The target is a DUF5615 domain-containing protein from the Terrabacteria group. Its binding site is a mostly helical surface that combines arginines with a hydrophobic patch.

Target sequence: MKRLLLDECVDWRLKRFFSPKYSVRAVHEMGWQGVRNGELLQLAAHSFDVLITVDKRLPEQHDVSQHSLSVVVIRAHNNRLATLALAVPHIEAKLEDLQQGEVLYVKLDENN

Starting minibinder, 81 residues: NEEELLKEFKERALDIIYEEEEVSKKDLIKILVIIENGTKKEIAKQLKKKKGEKMKKFLKKLRNLFDEFFGKDSEFSFLNQ

All structures and outcomes here are computed predictions, untested by experiment.

Initially, binder helix 1 lies against target Trp12, Arg13 and Arg16. Helix 2 covers the target's patch of Phe17, Leu81, Ala82, Ala85 and Leu86 and reaches its Arg80. Each step makes substitutions in the incumbent, the best binder so far. Residues belong to the binder unless assigned to the target.

Problem 1. What follows from Asp15 to Lys, Leu28 to Phe and Glu36 to Ser?

Solution. The variant ranks far worse, with no reliable pose. Asp15 had formed a salt bridge with target Arg13, which lysine would probably repel. Serine may also be too short for Glu36's hydrogen bonds to the target backbone at Leu81 and Ala82.

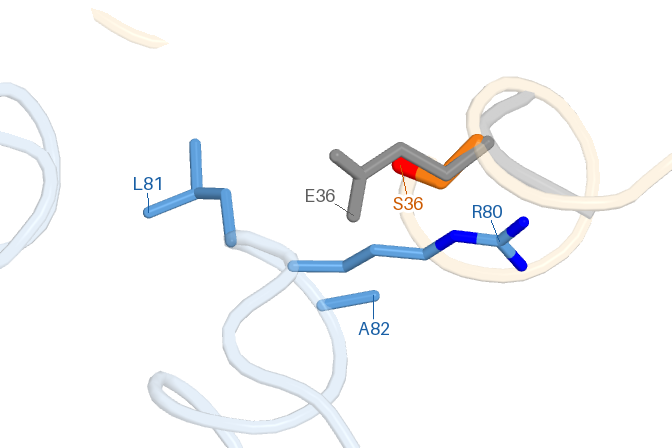
Glu36 to Ser overlaid on the earlier pose, with the old side chain gray, the new orange, and target Arg80, Leu81 and Ala82 blue. These views use one predicted model apiece and draw its polar contacts as dashes; some don't hold up in repeat predictions, and the text doesn't count them.

Problem 2. How do Ile29 to Thr and Glu36 to Asp, both in helix 2, fare?

Solution. They rank worse. Thr29 keeps target Phe17 and Ala85 but loses Leu86. Asp36 forms a salt bridge with target Arg80 yet gives up the backbone hydrogen bonds, suggesting that reach matters as well as charge. Glu11's salt bridge to target Arg13 also disappears.

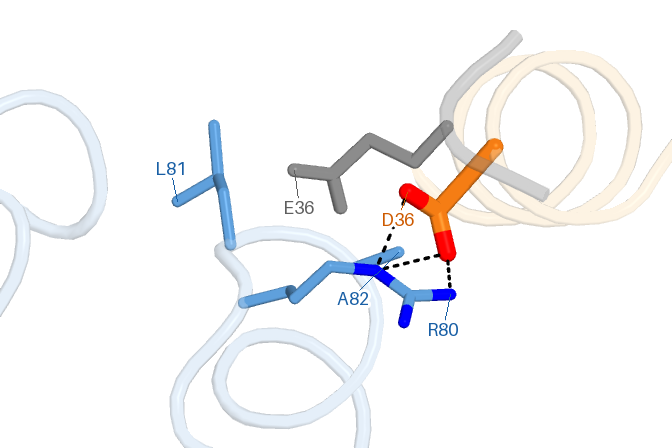
Glu36 to Asp beside target Arg80, Leu81 and Ala82.

Problem 3. What happens with Leu14 to Thr and Ile17 to Asn in helix 1?

Solution. This step ranks far worse, and the binder cannot be placed confidently. Leu14 had rested against target Arg13 and Leu81, while Ile17 grazed the site. Polar replacements may weaken packing at the interface or within the binder.

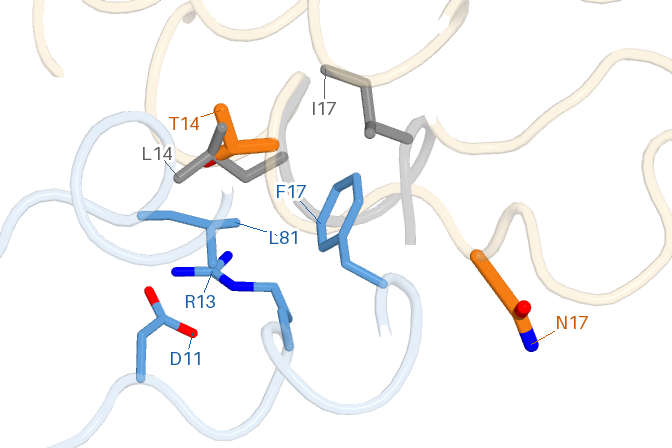
Leu14 to Thr and Ile17 to Asn on the earlier pose, near target Arg13, Phe17 and Leu81.

Problem 4. Where do Glu11 to Arg, Leu32 to Phe and Glu36 to Ser leave the design?

Solution. It ranks far worse, its pose uncertain. Arginine puts a positive charge where Glu11 paired with target Arg13, phenylalanine may crowd the patch Leu32 covered, and serine probably misses the target backbone. Any of these could contribute.

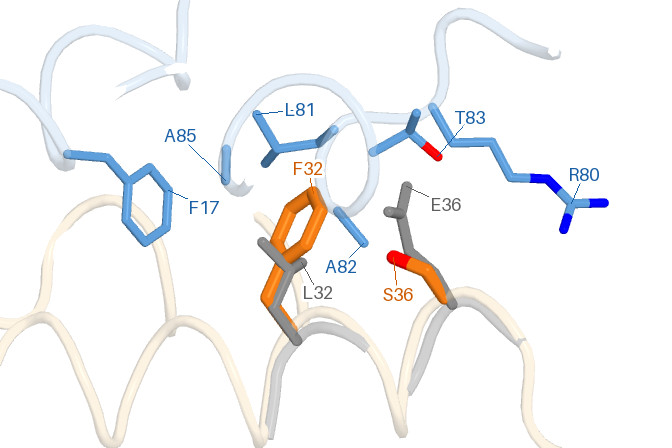
Leu32 to Phe and Glu36 to Ser on the earlier pose, near target Phe17, Arg80, Leu81 and Ala82.

Problem 5. What comes of Lys10 to Arg and Asp15 to Asn in helix 1?

Solution. The pair ranks far better and becomes the incumbent. Asn15 replaces the salt bridge to target Arg13 with a hydrogen bond, while position 10 still lacks a steady contact. Lys25 gains a hydrogen bond to the backbone of target Phe18, and Glu36 stops packing against target Ala82. These modest shifts do not clearly explain so large a gain.

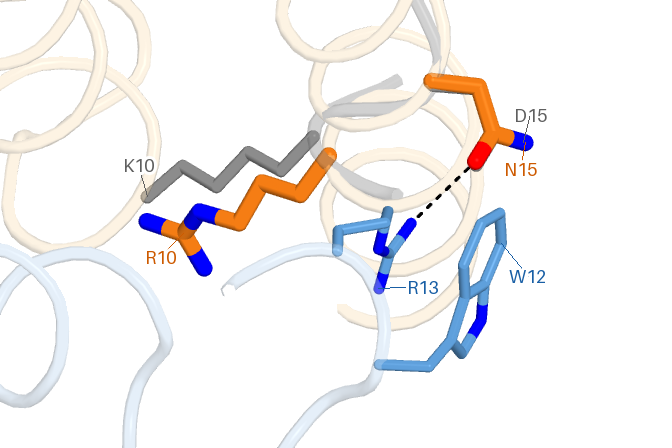
Asp15 to Asn and Lys10 to Arg, with target Trp12 and Arg13.

Problem 6. How does the design respond to Leu32 to Ile and Val33 to Gly in helix 2, plus Lys40 to Pro in a loop?

Solution. It ranks better, and all three are kept. Ile32 retains target Phe17, Leu81 and Ala82; Gly33, like valine, only brushes that alanine; Pro40 has no lasting contact. Ile29 now also meets target Ala82, and Asn37 leans on target Arg80, so helix 2 may sit more snugly. Lys25's hydrogen bond moves to target Phe17, while Leu14 loses target Leu81.

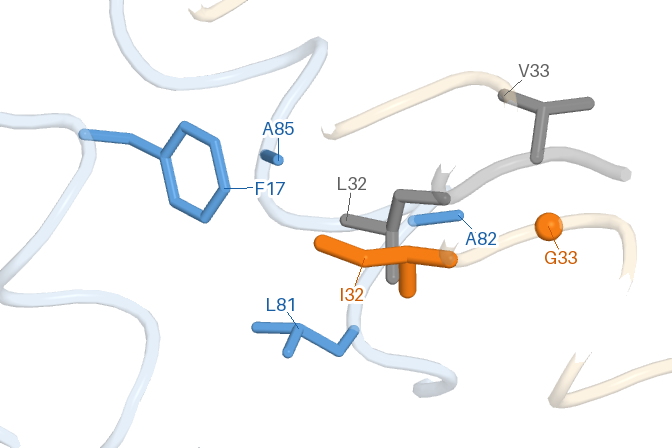
Leu32 to Ile and Val33 to Gly beside target Phe17, Leu81 and Ala82.

Problem 7. What about Ala44 to Pro in helix 3 and Glu68 to Lys in helix 4?

Solution. The result ranks far worse. Neither position engages the target before or after, yet Lys25 loses its hydrogen bond and Ile29 loses target Ala82. The effect is presumably indirect, and its source is unresolved.

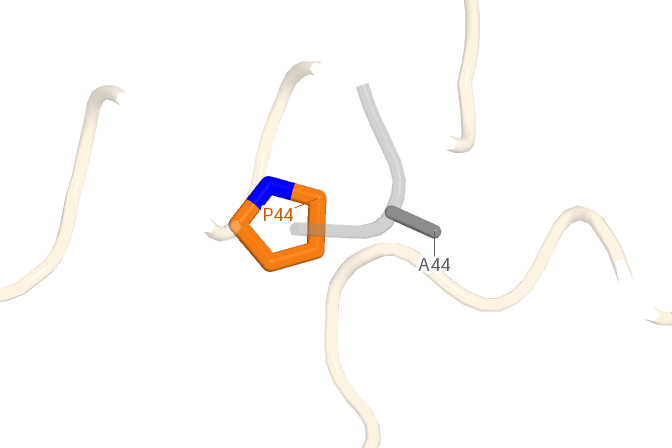
Ala44 to Pro, with the old binder laid onto the new pose and no target residue nearby.

Problem 8. How do Glu4 to Lys, Arg12 to Lys and Lys26 to Glu compare with the incumbent?

Solution. They rank about the same and are not kept. These positions in helices 1 and 2 have no steady target contact in either form, which may explain why the charge reversals are tolerated.

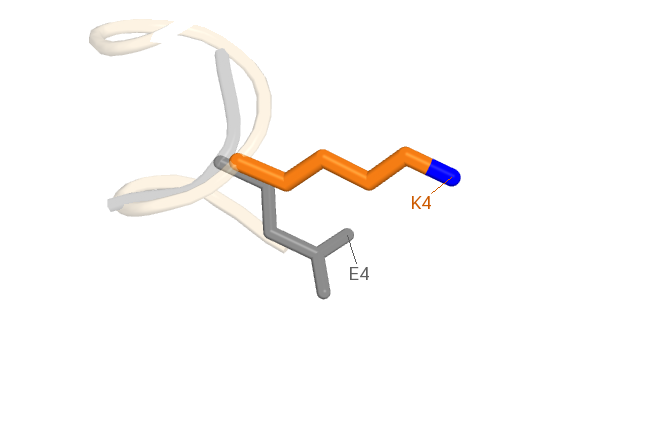
Glu4 to Lys, with no target residue nearby.

Problem 9. What if Glu4 to Lys comes with Phe70 to Leu in helix 4?

Solution. The ranking is essentially unchanged, so the incumbent stays. Old and new side chains alike lie outside the interface.

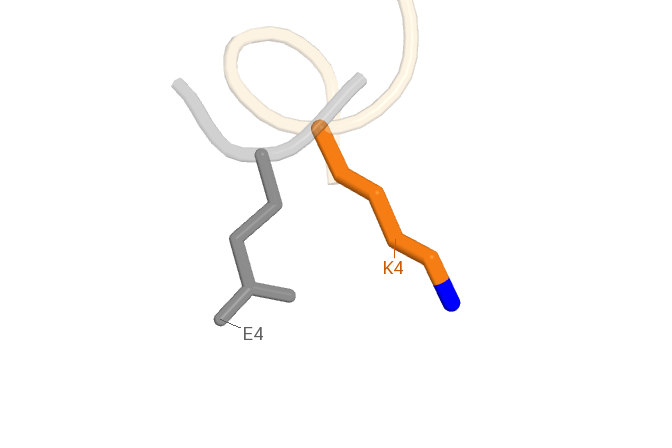
Glu4 to Lys, with no target residue close enough to draw.

Problem 10. What results from Glu21 to Asn, Ile29 to Trp and Asn37 to Val?

Solution. The design ranks far worse and lacks a dependable pose. Ile29 had nestled among target Phe17, Ala82, Ala85 and Leu86, where tryptophan may not fit. Valine's side chain cannot replace Asn37's hydrogen bond to target Arg80. Loop residue Glu21 had only skimmed target Arg16.

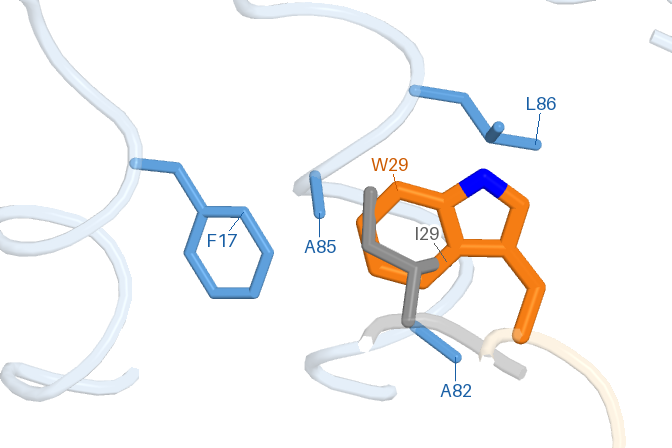
Ile29 to Trp, with target Phe17, Ala82, Ala85 and Leu86.

Problem 11. How do Leu14 to Val, Leu28 to Phe, Ile32 to Ala and Glu36 to Gln fare?

Solution. Together they rank far worse, leaving the placement uncertain. Smaller side chains may thin the packing of Leu14 against target Arg13 and of Ile32 against the patch. The step also adds bulk beside target Phe17 and neutralizes Glu36, so no single cause emerges.

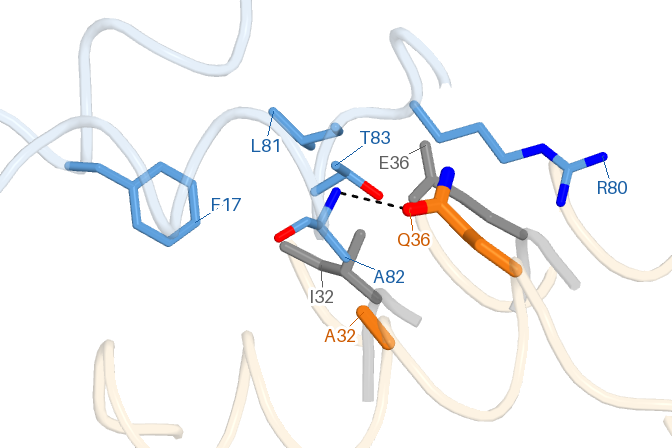
Glu36 to Gln and Ile32 to Ala near target Phe17, Arg80, Leu81 and Ala82.

Problem 12. What is the effect of Leu14 to Arg, Glu20 to Leu, Lys25 to Ile and Leu28 to Val?

Solution. This variant ranks far worse, with no trustworthy pose. Arg14 would bring positive charge beside target Arg13, and Leu20 removes an acid from the loop that hydrogen-bonds to target Arg16. The other two substitutions may disturb packing around target Phe17.

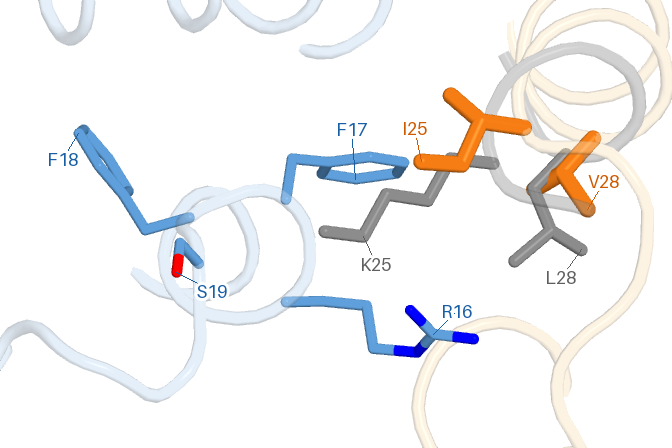
Lys25 to Ile and Leu28 to Val on the earlier pose, near target Arg16, Phe17 and Phe18.

Problem 13. Where do Leu14 to Glu, Tyr18 to Ala, Lys25 to Val and Leu28 to Tyr rank?

Solution. They rank far worse, and no convincing complex emerges. Tyr18 had spanned target Trp12, Arg13 and Arg16, a surface alanine is unlikely to cover. The others alter residues lying against target Arg13 and Phe17, so tyrosine's share is unknown.

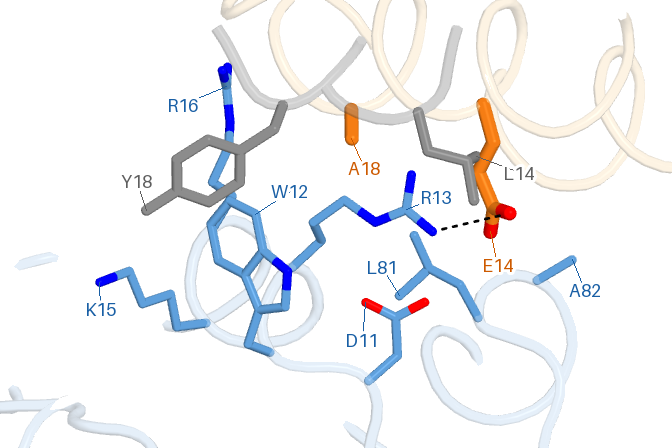
Tyr18 to Ala and Leu14 to Glu, with target Trp12, Arg13 and Arg16.

Problem 14. What do Glu11 to His and Glu36 to Gln do?

Solution. The pair ranks far worse. His11 hardly reaches target Arg13, losing Glu11's salt bridge and hydrogen bond. Gln36 keeps Glu36's contacts, though a neutral amide may hold the target backbone less well. Ile29 also loses target Ala82, and Asn37 its packing against target Arg80.

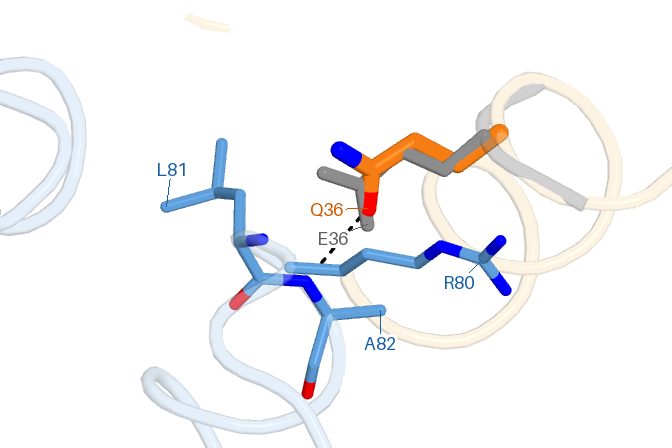
Glu36 to Gln beside target Arg80, Leu81 and Ala82.

Problem 15. What follows from Ile16 to Leu, Ala44 to Pro, Lys50 to Phe and Asp67 to Glu?

Solution. The variant ranks better and takes over as incumbent. These positions, in helices 1, 3 and 4 and a loop, make no steady target contact before or after, and Asn37 stops packing against target Arg80, so contacts do not explain the gain. Pro44, also present in step 7, is evidently tolerable in this company.

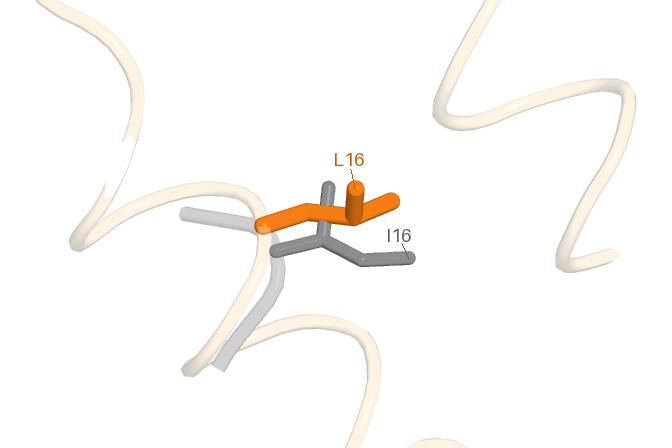
Ile16 to Leu, with no target residue nearby.

Problem 16. How do Lys25 to Asp and Ile32 to Leu change the ranking?

Solution. The design ranks worse. Asp25 turns a like-charge approach to target Arg16 into a salt bridge, and Leu32 keeps isoleucine's partners, but Ile29 loses target Ala82. The fit of helix 2 may count for more than the added charge pair.

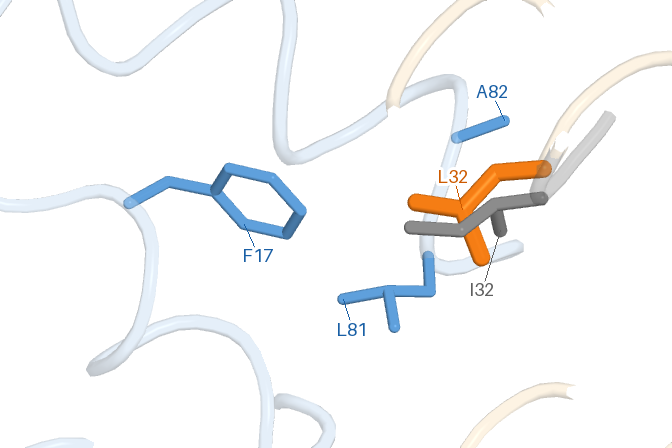
Ile32 to Leu beside target Phe17, Leu81 and Ala82.

Problem 17. What happens with Arg12 to Lys, Ile32 to Ala, Gly33 to Val and Pro44 to Ala?

Solution. This step ranks far worse. Ala32 loses target Phe17 and Leu81, probably leaving the patch underfilled, although Val33 now presses against target Ala82 and Leu86. Glu36's packing shifts from target Leu81 to Ala82, which Ile29 loses. Positions 12 and 44 remain outside the interface.

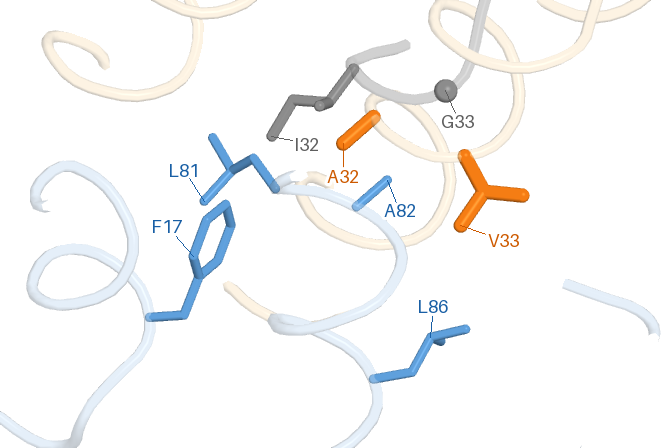
Ile32 to Ala and Gly33 to Val, with target Phe17, Leu81, Ala82 and Leu86.

Problem 18. What comes of Glu11 to Gln, Ile17 to Asn, Glu20 to Leu and Lys25 to Phe?

Solution. The combination ranks far worse and cannot be positioned reliably. Removing the acids near target Arg13 and Arg16 plausibly reduces charge complementarity. Asn17 may unsettle helix 1, and Phe25 may crowd target Phe17.

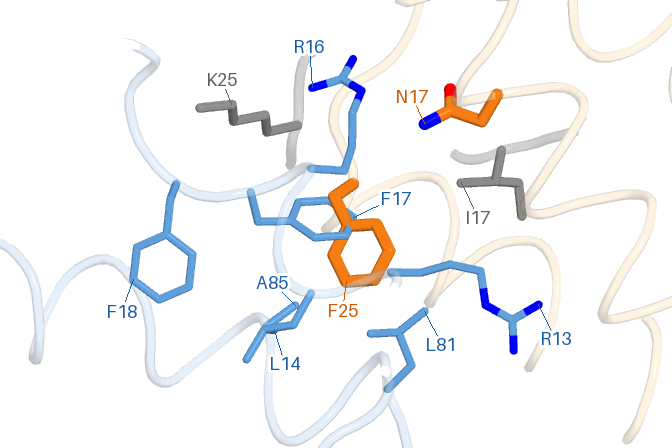
Lys25 to Phe and Ile17 to Asn on the earlier pose, near target Arg13, Arg16 and Phe17.

Problem 19. How do Leu14 to Ala and Glu36 to Gln fare?

Solution. They rank far worse. Ala14 still touches target Arg13. Gln36 hydrogen-bonds with target Arg80 and Ala82 but loses Leu81. Ile29 leaves target Ala82 and Leu86 while Tyr18 gains target Lys15, suggesting that the binder shifts on the site.

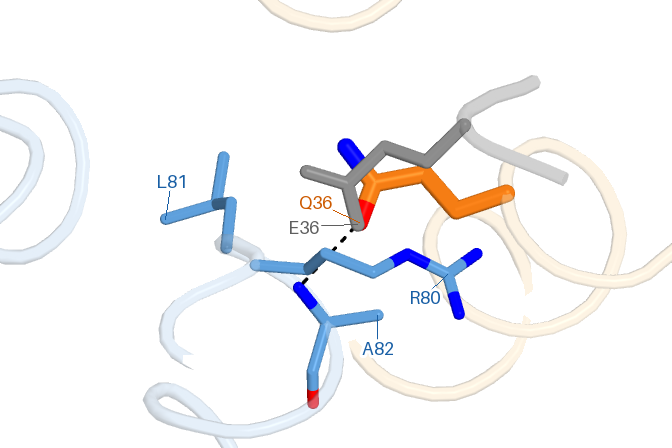
Glu36 to Gln near target Arg80, Leu81 and Ala82.

The best design is that of step 15, which also carries the substitutions of steps 5 and 6. It ranks far better than the start, and its predicted interface is confident.

Final sequence: NEEELLKEFRERALNLIYEEEEVSKKDLIKIIGIIENGTPKEIPKQLKKFKGEKMKKFLKKLRNLFEEFFGKDSEFSFLNQ

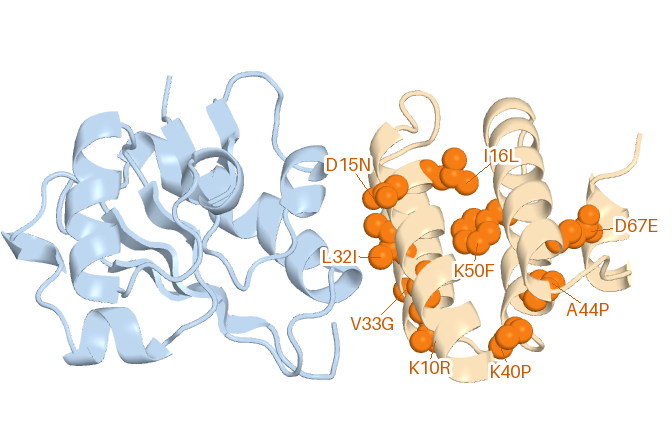
The final complex, with the target pale blue, the binder pale orange and side chains that differ from the start as orange spheres.

Because substitutions always come in groups, preferences at single positions are inferences. Around target Arg13 and Arg16, the predictions favor an acid at 11, leucine at 14, a neutral hydrogen-bonding asparagine at 15, an aromatic tyrosine at 18 and the Glu20 loop. Over the hydrophobic patch they favor medium, branched isoleucines at 29 and 32, with glycine at 33 and Lys25 against target Phe17. At the patch's edge they favor the length and charge of Glu36 for the backbone of target Leu81 and Ala82, with Asn37 hydrogen-bonding to target Arg80.

They disfavor designs that put positive charge beside target Arg13, place aromatic bulk at 25, 28, 29 or 32, shrink 14, 18, 29 or 32, or shorten or neutralize Glu36.